Scientist: We start with an antibody Fv against a small secreted protein from Pezizomycotina fungi.

Target: MHFMKITAFLFLTSAAGVLAAPTNAIIRRGAARTFAELSISSGTAGNAEAEAKAVFPTPSDLASVSSDDLDTLKTERETAEDAETDGFNPAIDDATDDATKTALQNGKIKNKVLKLTGEVLALKIAQAQGDENADKIAEEQEKLDTNIQLDKEAAGQESQTVDFDGN

Starting design: VH: QVQLVESGAEVKKPGSSVKVSCKASGGSIKKYPFSWVRQAPGQGPEWMGGIIPIIDFTKYAPKFQGRVTITADDFAGTVYMELSSLRSEDTAMYYCAKGLSPKHRFALDVWGKGTTVTVSS VL: QSVLTQPPSVSAAPGQKVTISCSGSSSNIGRFGVSWYQQLPGTAPKLLIYDNNKRPSGIPDRFSGSKSGTSATLGITGLQTGDEADYYCGTRDSRFPYVYVFGGGTKLTVL

A model of the two together, with the target as the first chain:
Amino acid sequence: MHFMKITAFLFLTSAAGVLAAPTNAIIRRGAARTFAELSISSGTAGNAEAEAKAVFPTPSDLASVSSDDLDTLKTERETAEDAETDGFNPAIDDATDDATKTALQNGKIKNKVLKLTGEVLALKIAQAQGDENADKIAEEQEKLDTNIQLDKEAAGQESQTVDFDGN
Amino acid sequence: QVQLVESGAEVKKPGSSVKVSCKASGGSIKKYPFSWVRQAPGQGPEWMGGIIPIIDFTKYAPKFQGRVTITADDFAGTVYMELSSLRSEDTAMYYCAKGLSPKHRFALDVWGKGTTVTVSS
Amino acid sequence: QSVLTQPPSVSAAPGQKVTISCSGSSSNIGRFGVSWYQQLPGTAPKLLIYDNNKRPSGIPDRFSGSKSGTSATLGITGLQTGDEADYYCGTRDSRFPYVYVFGGGTKLTVL
Repeated sequence: MHFMKITAFLFLTSAAGVLAAPTNAIIRRGAARTFAELSISSGTAGNAEAEAKAVFPTPSDLASVSSDDLDTLKTERETAEDAETDGFNPAIDDATDDATKTALQNGKIKNKVLKLTGEVLALKIAQAQGDENADKIAEEQEKLDTNIQLDKEAAGQESQTVDFDGN
Repeated sequence: QVQLVESGAEVKKPGSSVKVSCKASGGSIKKYPFSWVRQAPGQGPEWMGGIIPIIDFTKYAPKFQGRVTITADDFAGTVYMELSSLRSEDTAMYYCAKGLSPKHRFALDVWGKGTTVTVSS
Repeated sequence: QSVLTQPPSVSAAPGQKVTISCSGSSSNIGRFGVSWYQQLPGTAPKLLIYDNNKRPSGIPDRFSGSKSGTSATLGITGLQTGDEADYYCGTRDSRFPYVYVFGGGTKLTVL
């Protein structure tokens, strides 16, 4: 299990004076976030697009994203993908009552929005840095939009996450 | 353009299962959304469930939850529907249908000719 | 049985106009787009209208759709004897996410 933290500090020192609260400009270092930290699946269906964008905010300059930050994004997207196959899918199959099964399916859809938000962002960063990704971006954006629509169809319903420990 | 052909008519005993296939013409089916719709004699159509293979999404109508399974095999170009614990009231025409796009999955623009499942008791 | 209510039958003479209504609620027609299907005797349903008023390719413009509040209407002008069929509306319902429902159907007779 990895932790990224924050803190924050490029650099930081002597001082306790450098213990000033980090700003949103802080470059992350170390481990990618765990699924528990990434998940948007608990709570209520219907707002997954905005919730996913808060987890994977769009940088102001995609061309300037470091290779370390892009690798972290890709790892976090993979964590969300693994949570689907090893967390949500078995939990849905194992659920015995309709309300729990529905809430888990709502959570799986929100997790697909999270995963695909991260994936599209990674492709756009790579494109800004020279890759020819336009067709792939369009394909993944279509999947993302479809899951956003599914989330909105379930708006107001309970949504559940899973305990997943596969990062 | 896409054509859908269901497997042949079946006669089943109560309590058994049936698995109907729906073969799509052309290549990959993973981008198409599919629905299974049945129609008992003299009745209107009834949506049973659907699948969007490219995003691995499947949903069933509450009436059929627990008895129906819908799957897709992109290599075979085929969508399947399996209905278990058959009863006489499951006697109907069964259709597969394709939606216009994943976002318009219920605009069912292409239908198979249907296949009859008869549950004799 | 269906949450979408249609008149059981309508009739009109060749060349005339007919409308077919579909009544629902705020959880279905009031929130989601409506489709219309024609089912000729012995055939599968055929999509005529989707998203309230859009025609797929190959559907003539004498078929039209509209929606107001929780009610939808299919309009057919220039009636032909080949239009005799059952007509079904369909839409989603927010009480059952991801699920689709059809109306009970309307039999059109062209006299």

How does it sit?

Colleague: The structures and binding effects here are all computed, and none is a laboratory measurement. HC and LC are the binder's heavy and light chains, each numbered sequentially. The site is mostly helical. In CDR-H2, HC I54, I55 and F57 cover target I109, K143, T146 and L150. HC R105 in CDR-H3 and LC R92 in CDR-L3 form salt bridges with target E153, while LC Y98 lies against target L150. This design is our first reference.

Scientist: Tell me whether HC I55P/LC P97R leaves it binding better or worse.

Colleague: Far worse, by prediction, with no reliable placement on the target. HC I55 touches target K143 and T146 and hydrogen-bonds to K112 through its backbone, while LC P97 meets target A154 and Q157. Adding one proline and removing another could reshape both loops, but either replacement may be responsible.

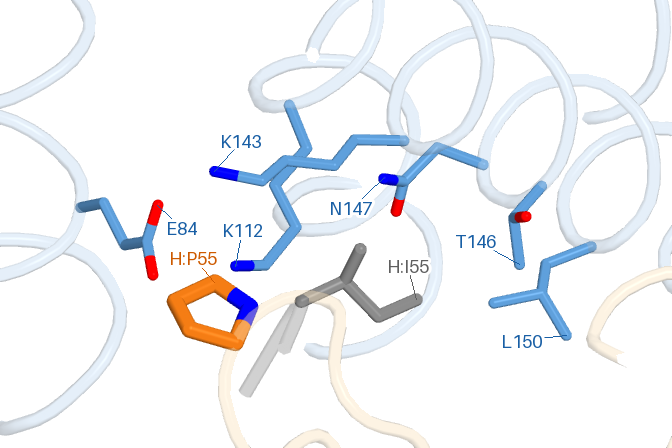
HC I55P overlaid near target K112, K143 and T146, with the old side chain gray, the new one orange and target residues blue. In every panel, a dashed line is a polar contact in that particular model; the text goes by what most predictions agree on, which may be fewer bonds.

Scientist: Does LC Y98I improve binding?

Colleague: No, predicted binding is much worse. The tyrosine rests against target L150 and hydrogen-bonds to N106; with isoleucine, no dependable complex emerges. A shorter, branched side chain probably cannot fill the ring's place.

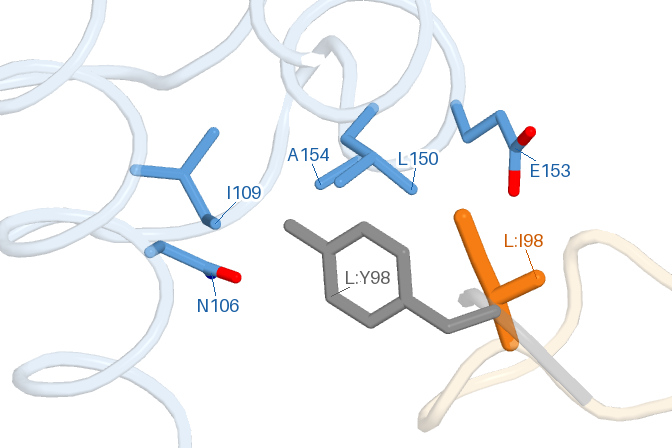
LC Y98I overlaid near target N106, I109 and L150.

Scientist: Does the HC R105Y variant hold on more tightly?

Colleague: Seemingly not; its modelled grip loosens greatly. The salt bridge to target E153 is given up, and the binder finds no convincing position. In these surroundings, tyrosine apparently does not make up for it.

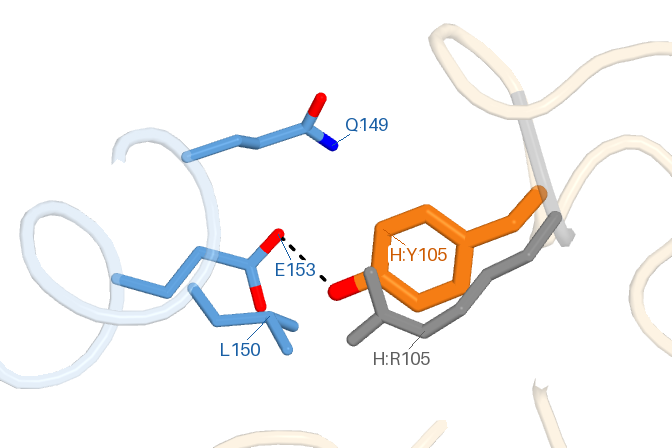
HC R105Y with target Q149, L150 and E153.

Scientist: Is complex formation favoured or disfavoured by LC R92K?

Colleague: Favoured, in the prediction. Like the arginine, lysine lies against target E153 and forms a salt bridge with it. Its smaller charged tip might fit more easily, though the unchanged contacts don't explain the gain. This design becomes the reference.

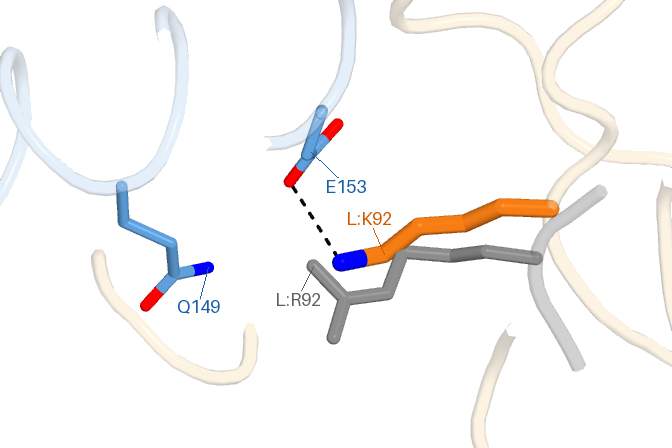
LC R92K with target Q149 and E153.

Scientist: Is binding better or worse with HC I54L/LC Y98T?

Colleague: Predicted to be far worse. The binder sits differently: HC 54 moves from target K143 to L123 and K136, and LC 98 leaves target N106, L150 and A154, merely grazing N167. Losing the ring is a plausible cause, given the isoleucine result, but the leucine may contribute.

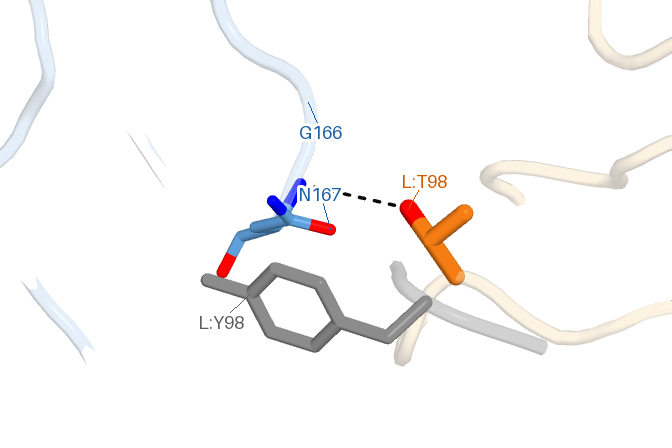
LC Y98T in an overlay with target G166 and N167.

Scientist: Does HC K103Y/LC F32H improve binding?

Colleague: No, computed binding drops sharply, and the binder shifts. HC K103's backbone hydrogen bond to target Q149 gives way to tyrosine leaning on D145 and Q149. LC F32 rests against target E153, whereas histidine keeps no lasting contact, and LC R31 loses its bond to the target K152 backbone. Removing a positive charge near acidic residues may hurt, as may the smaller, more polar ring.

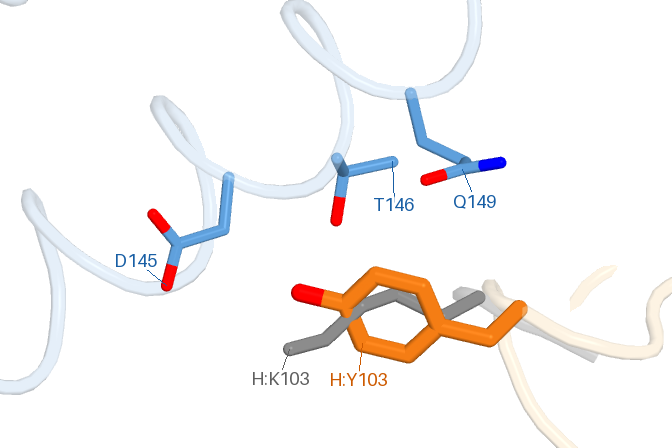
HC K103Y with target D145, T146 and Q149.

Scientist: Does HC R105F give a tighter hold?

Colleague: Seemingly not; the predicted hold is far weaker, with no trustworthy binding arrangement. Phenylalanine offers target E153 neither a charge nor a hydrogen-bond donor, which may be why it cannot stand in for arginine.

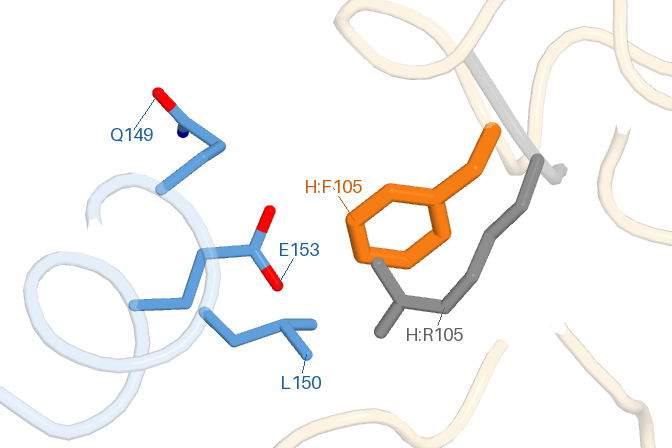
HC R105F with target Q149, L150 and E153.

Scientist: Does HC I52P favour or disfavour the complex?

Colleague: It strongly disfavours it in the model. Isoleucine only brushes target T146, yet with proline that contact disappears and the binder settles differently. I infer that this residue supports the shape of CDR-H2.

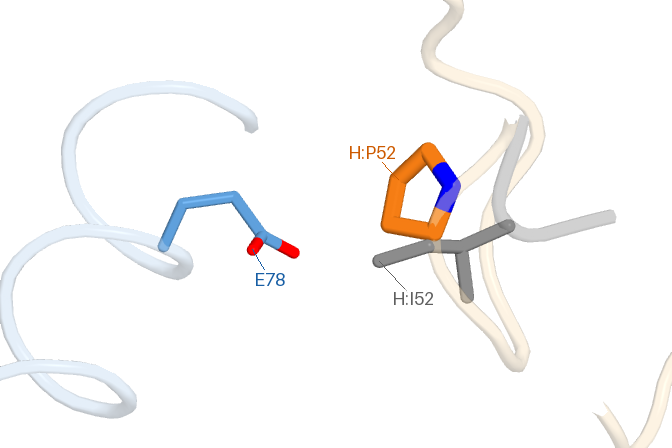
HC I52P in an overlay with target E78.

Scientist: Tell me whether HC I52N/LC S94N binds better or worse.

Colleague: Much worse, as computed. The binder relocates, with HC N52 hydrogen-bonding to target E78 and LC N94 to the target D165 backbone. Gone are the light touch on target T146 and LC S94's backbone bond to target Q157. New hydrogen bonds need not help if the original site is lost, though neither replacement can be singled out.

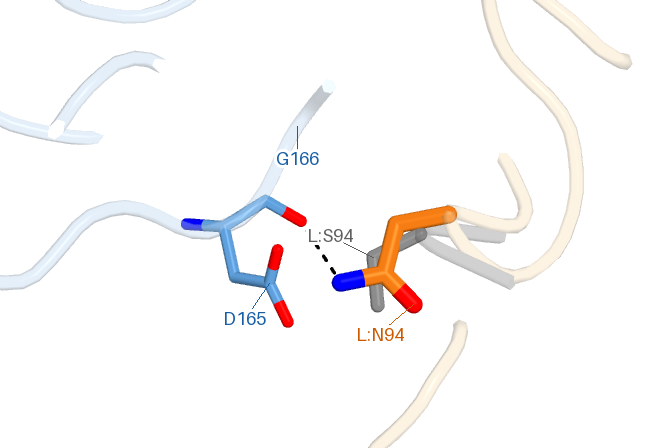
LC S94N in an overlay with target D165 and G166.

Scientist: Does HC P102L improve binding?

Colleague: No, it's predicted to be roughly neutral. Proline touches target T146, while leucine reaches E142, a helical turn away. HC K31 also gains contact and a salt bridge with target E142. The gains and losses may cancel, and the reference stays as it is.

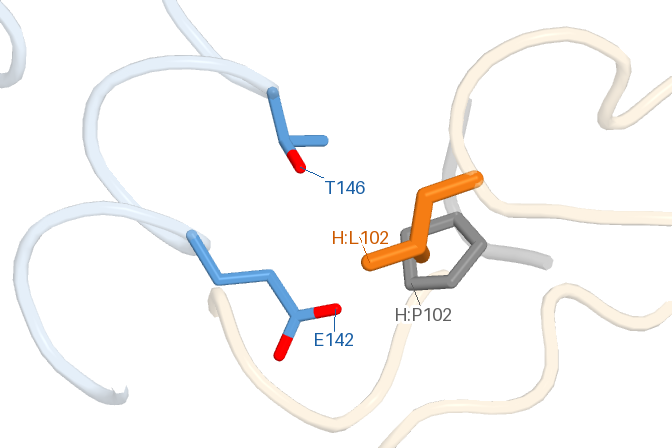
HC P102L with target E142 and T146.

Scientist: Does the HC P102L/R105Y variant hold on more tightly?

Colleague: Seemingly yes; predicted binding improves. HC L102 again trades target T146 for E142, and HC K31 pairs with that glutamate. In place of arginine's salt bridge, HC Y105 lies across target L150 and E153 and hydrogen-bonds to E153. LC R31 gains a bond to the target E153 backbone, and LC Y98 reaches target I109 but lets go of N106. LC P97 leaves target A154, and LC K92 keeps its salt bridge but no longer nestles against target E153.

Scientist: How does that square with HC R105Y alone?

Colleague: That design has neither HC L102 nor LC K92. Perhaps removing the proline lets CDR-H3 seat the ring, but the lysine could matter too. Both new replacements join LC K92 in the reference.

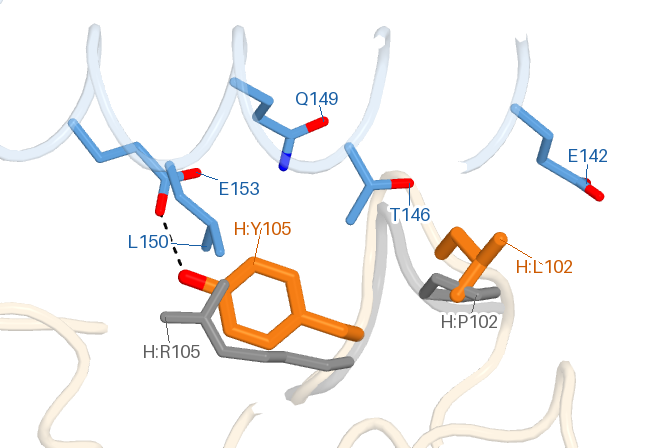
HC P102L/R105Y with target E142, T146, L150 and E153.

Scientist: Is complex formation favoured by HC F57M/LC P97F?

Colleague: It is heavily disfavoured, by prediction. Methionine still touches target L150, as HC F57 does. LC 97 moves from target T102 and Q157 to Q105, and LC Y98 loses target I109. A bulky ring replacing proline may disturb CDR-L3, or flexible methionine may cover the patch less well.

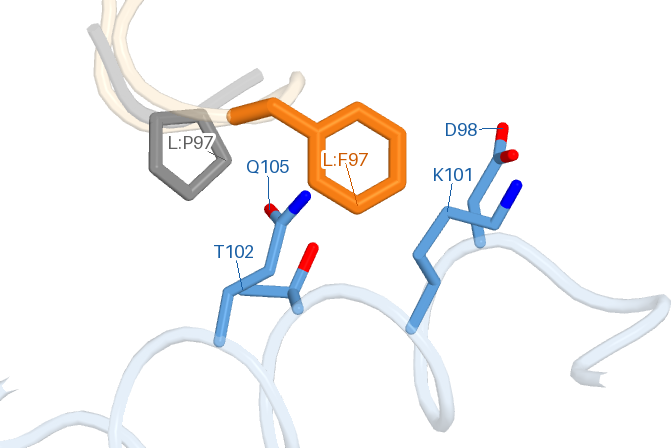
LC P97F in an overlay with target K101, T102 and Q105.

Scientist: Better or worse with HC L102F/LC Y98F?

Colleague: Far worse in the model. HC F102 stays against target E142, but HC K31's salt bridge there breaks. LC F98 still covers target I109 and L150, yet lacks the hydroxyl for tyrosine's bond to the L150 backbone. LC R31 loses its bond to the target A155 backbone and LC P97 leaves target T102, although LC K92 regains close contact with target E153. The lost polar links may explain it, but the two replacements can't be separated.

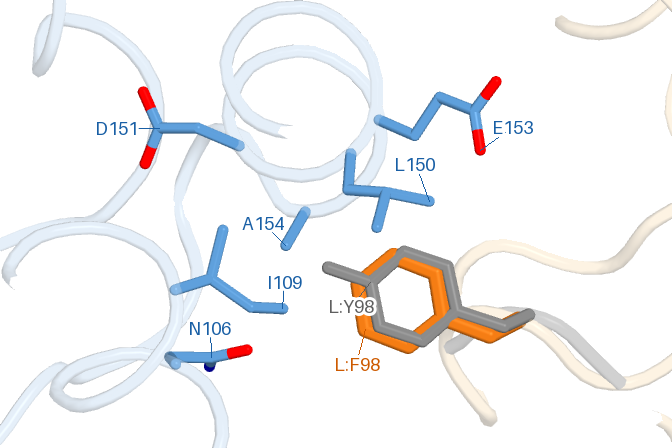
LC Y98F with target N106, I109 and L150.

Scientist: Does LC Y98R improve binding?

Colleague: No, expected binding falls steeply, and no credible complex forms. Tyrosine covers target I109 and L150 and bonds to the L150 backbone. Arginine can donate hydrogen bonds too, but its charge probably suits that hydrophobic patch poorly.

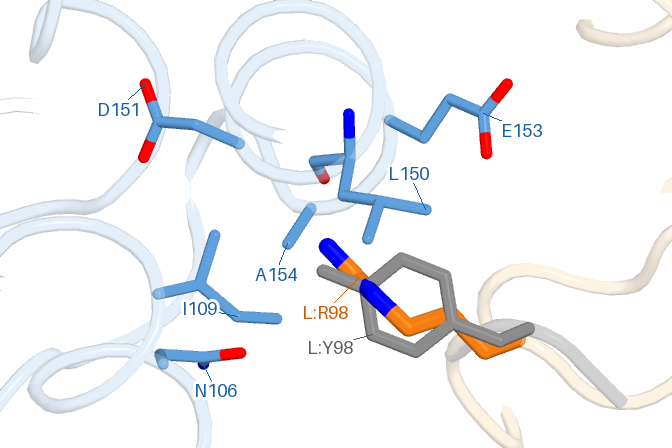
LC Y98R overlaid near target I109 and L150.

Scientist: Which design is best overall?

Colleague: The one carrying HC P102L/R105Y/LC R92K. It is predicted to bind far better than the start, with a confidently modelled interface.

Final design: VH: QVQLVESGAEVKKPGSSVKVSCKASGGSIKKYPFSWVRQAPGQGPEWMGGIIPIIDFTKYAPKFQGRVTITADDFAGTVYMELSSLRSEDTAMYYCAKGLSLKHYFALDVWGKGTTVTVSS VL: QSVLTQPPSVSAAPGQKVTISCSGSSSNIGRFGVSWYQQLPGTAPKLLIYDNNKRPSGIPDRFSGSKSGTSATLGITGLQTGDEADYYCGTKDSRFPYVYVFGGGTKLTVL

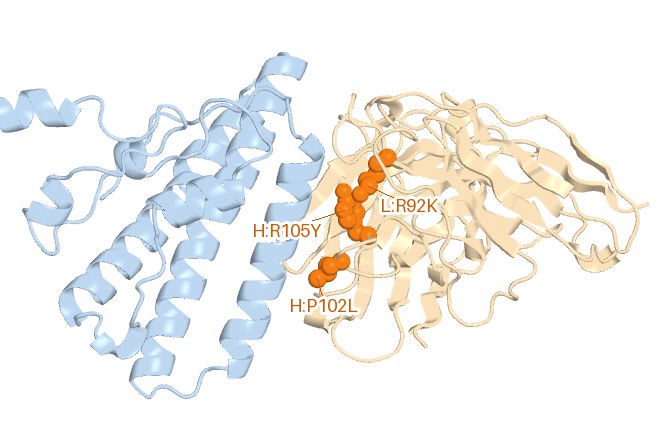
The whole final complex, with the target pale blue, the binder pale orange and side chains that differ from the start as orange spheres.

Scientist: So what does this target want from a binder?

Colleague: The predictions favour aromatic cover for its hydrophobic patch, with positive and polar groups around it. HC F57, HC Y105 and LC Y98 gather on target L150, while HC I54 and I55 cover target K143. Target E153 takes a salt bridge from LC 92, preferably lysine, a hydrogen bond from HC Y105 and ring contact from LC F32. HC K30 and K31 pair with target E139 and E142. Tyrosine at HC 105 is favoured only in the company of HC L102 and LC K92.

The predictions argue against putting proline into CDR-H2 or removing the hydrogen-bond donor at HC 105. They also favour keeping HC I52, LC P97 and especially LC Y98, since every design that replaces them fares far worse, though several of those carry a second replacement.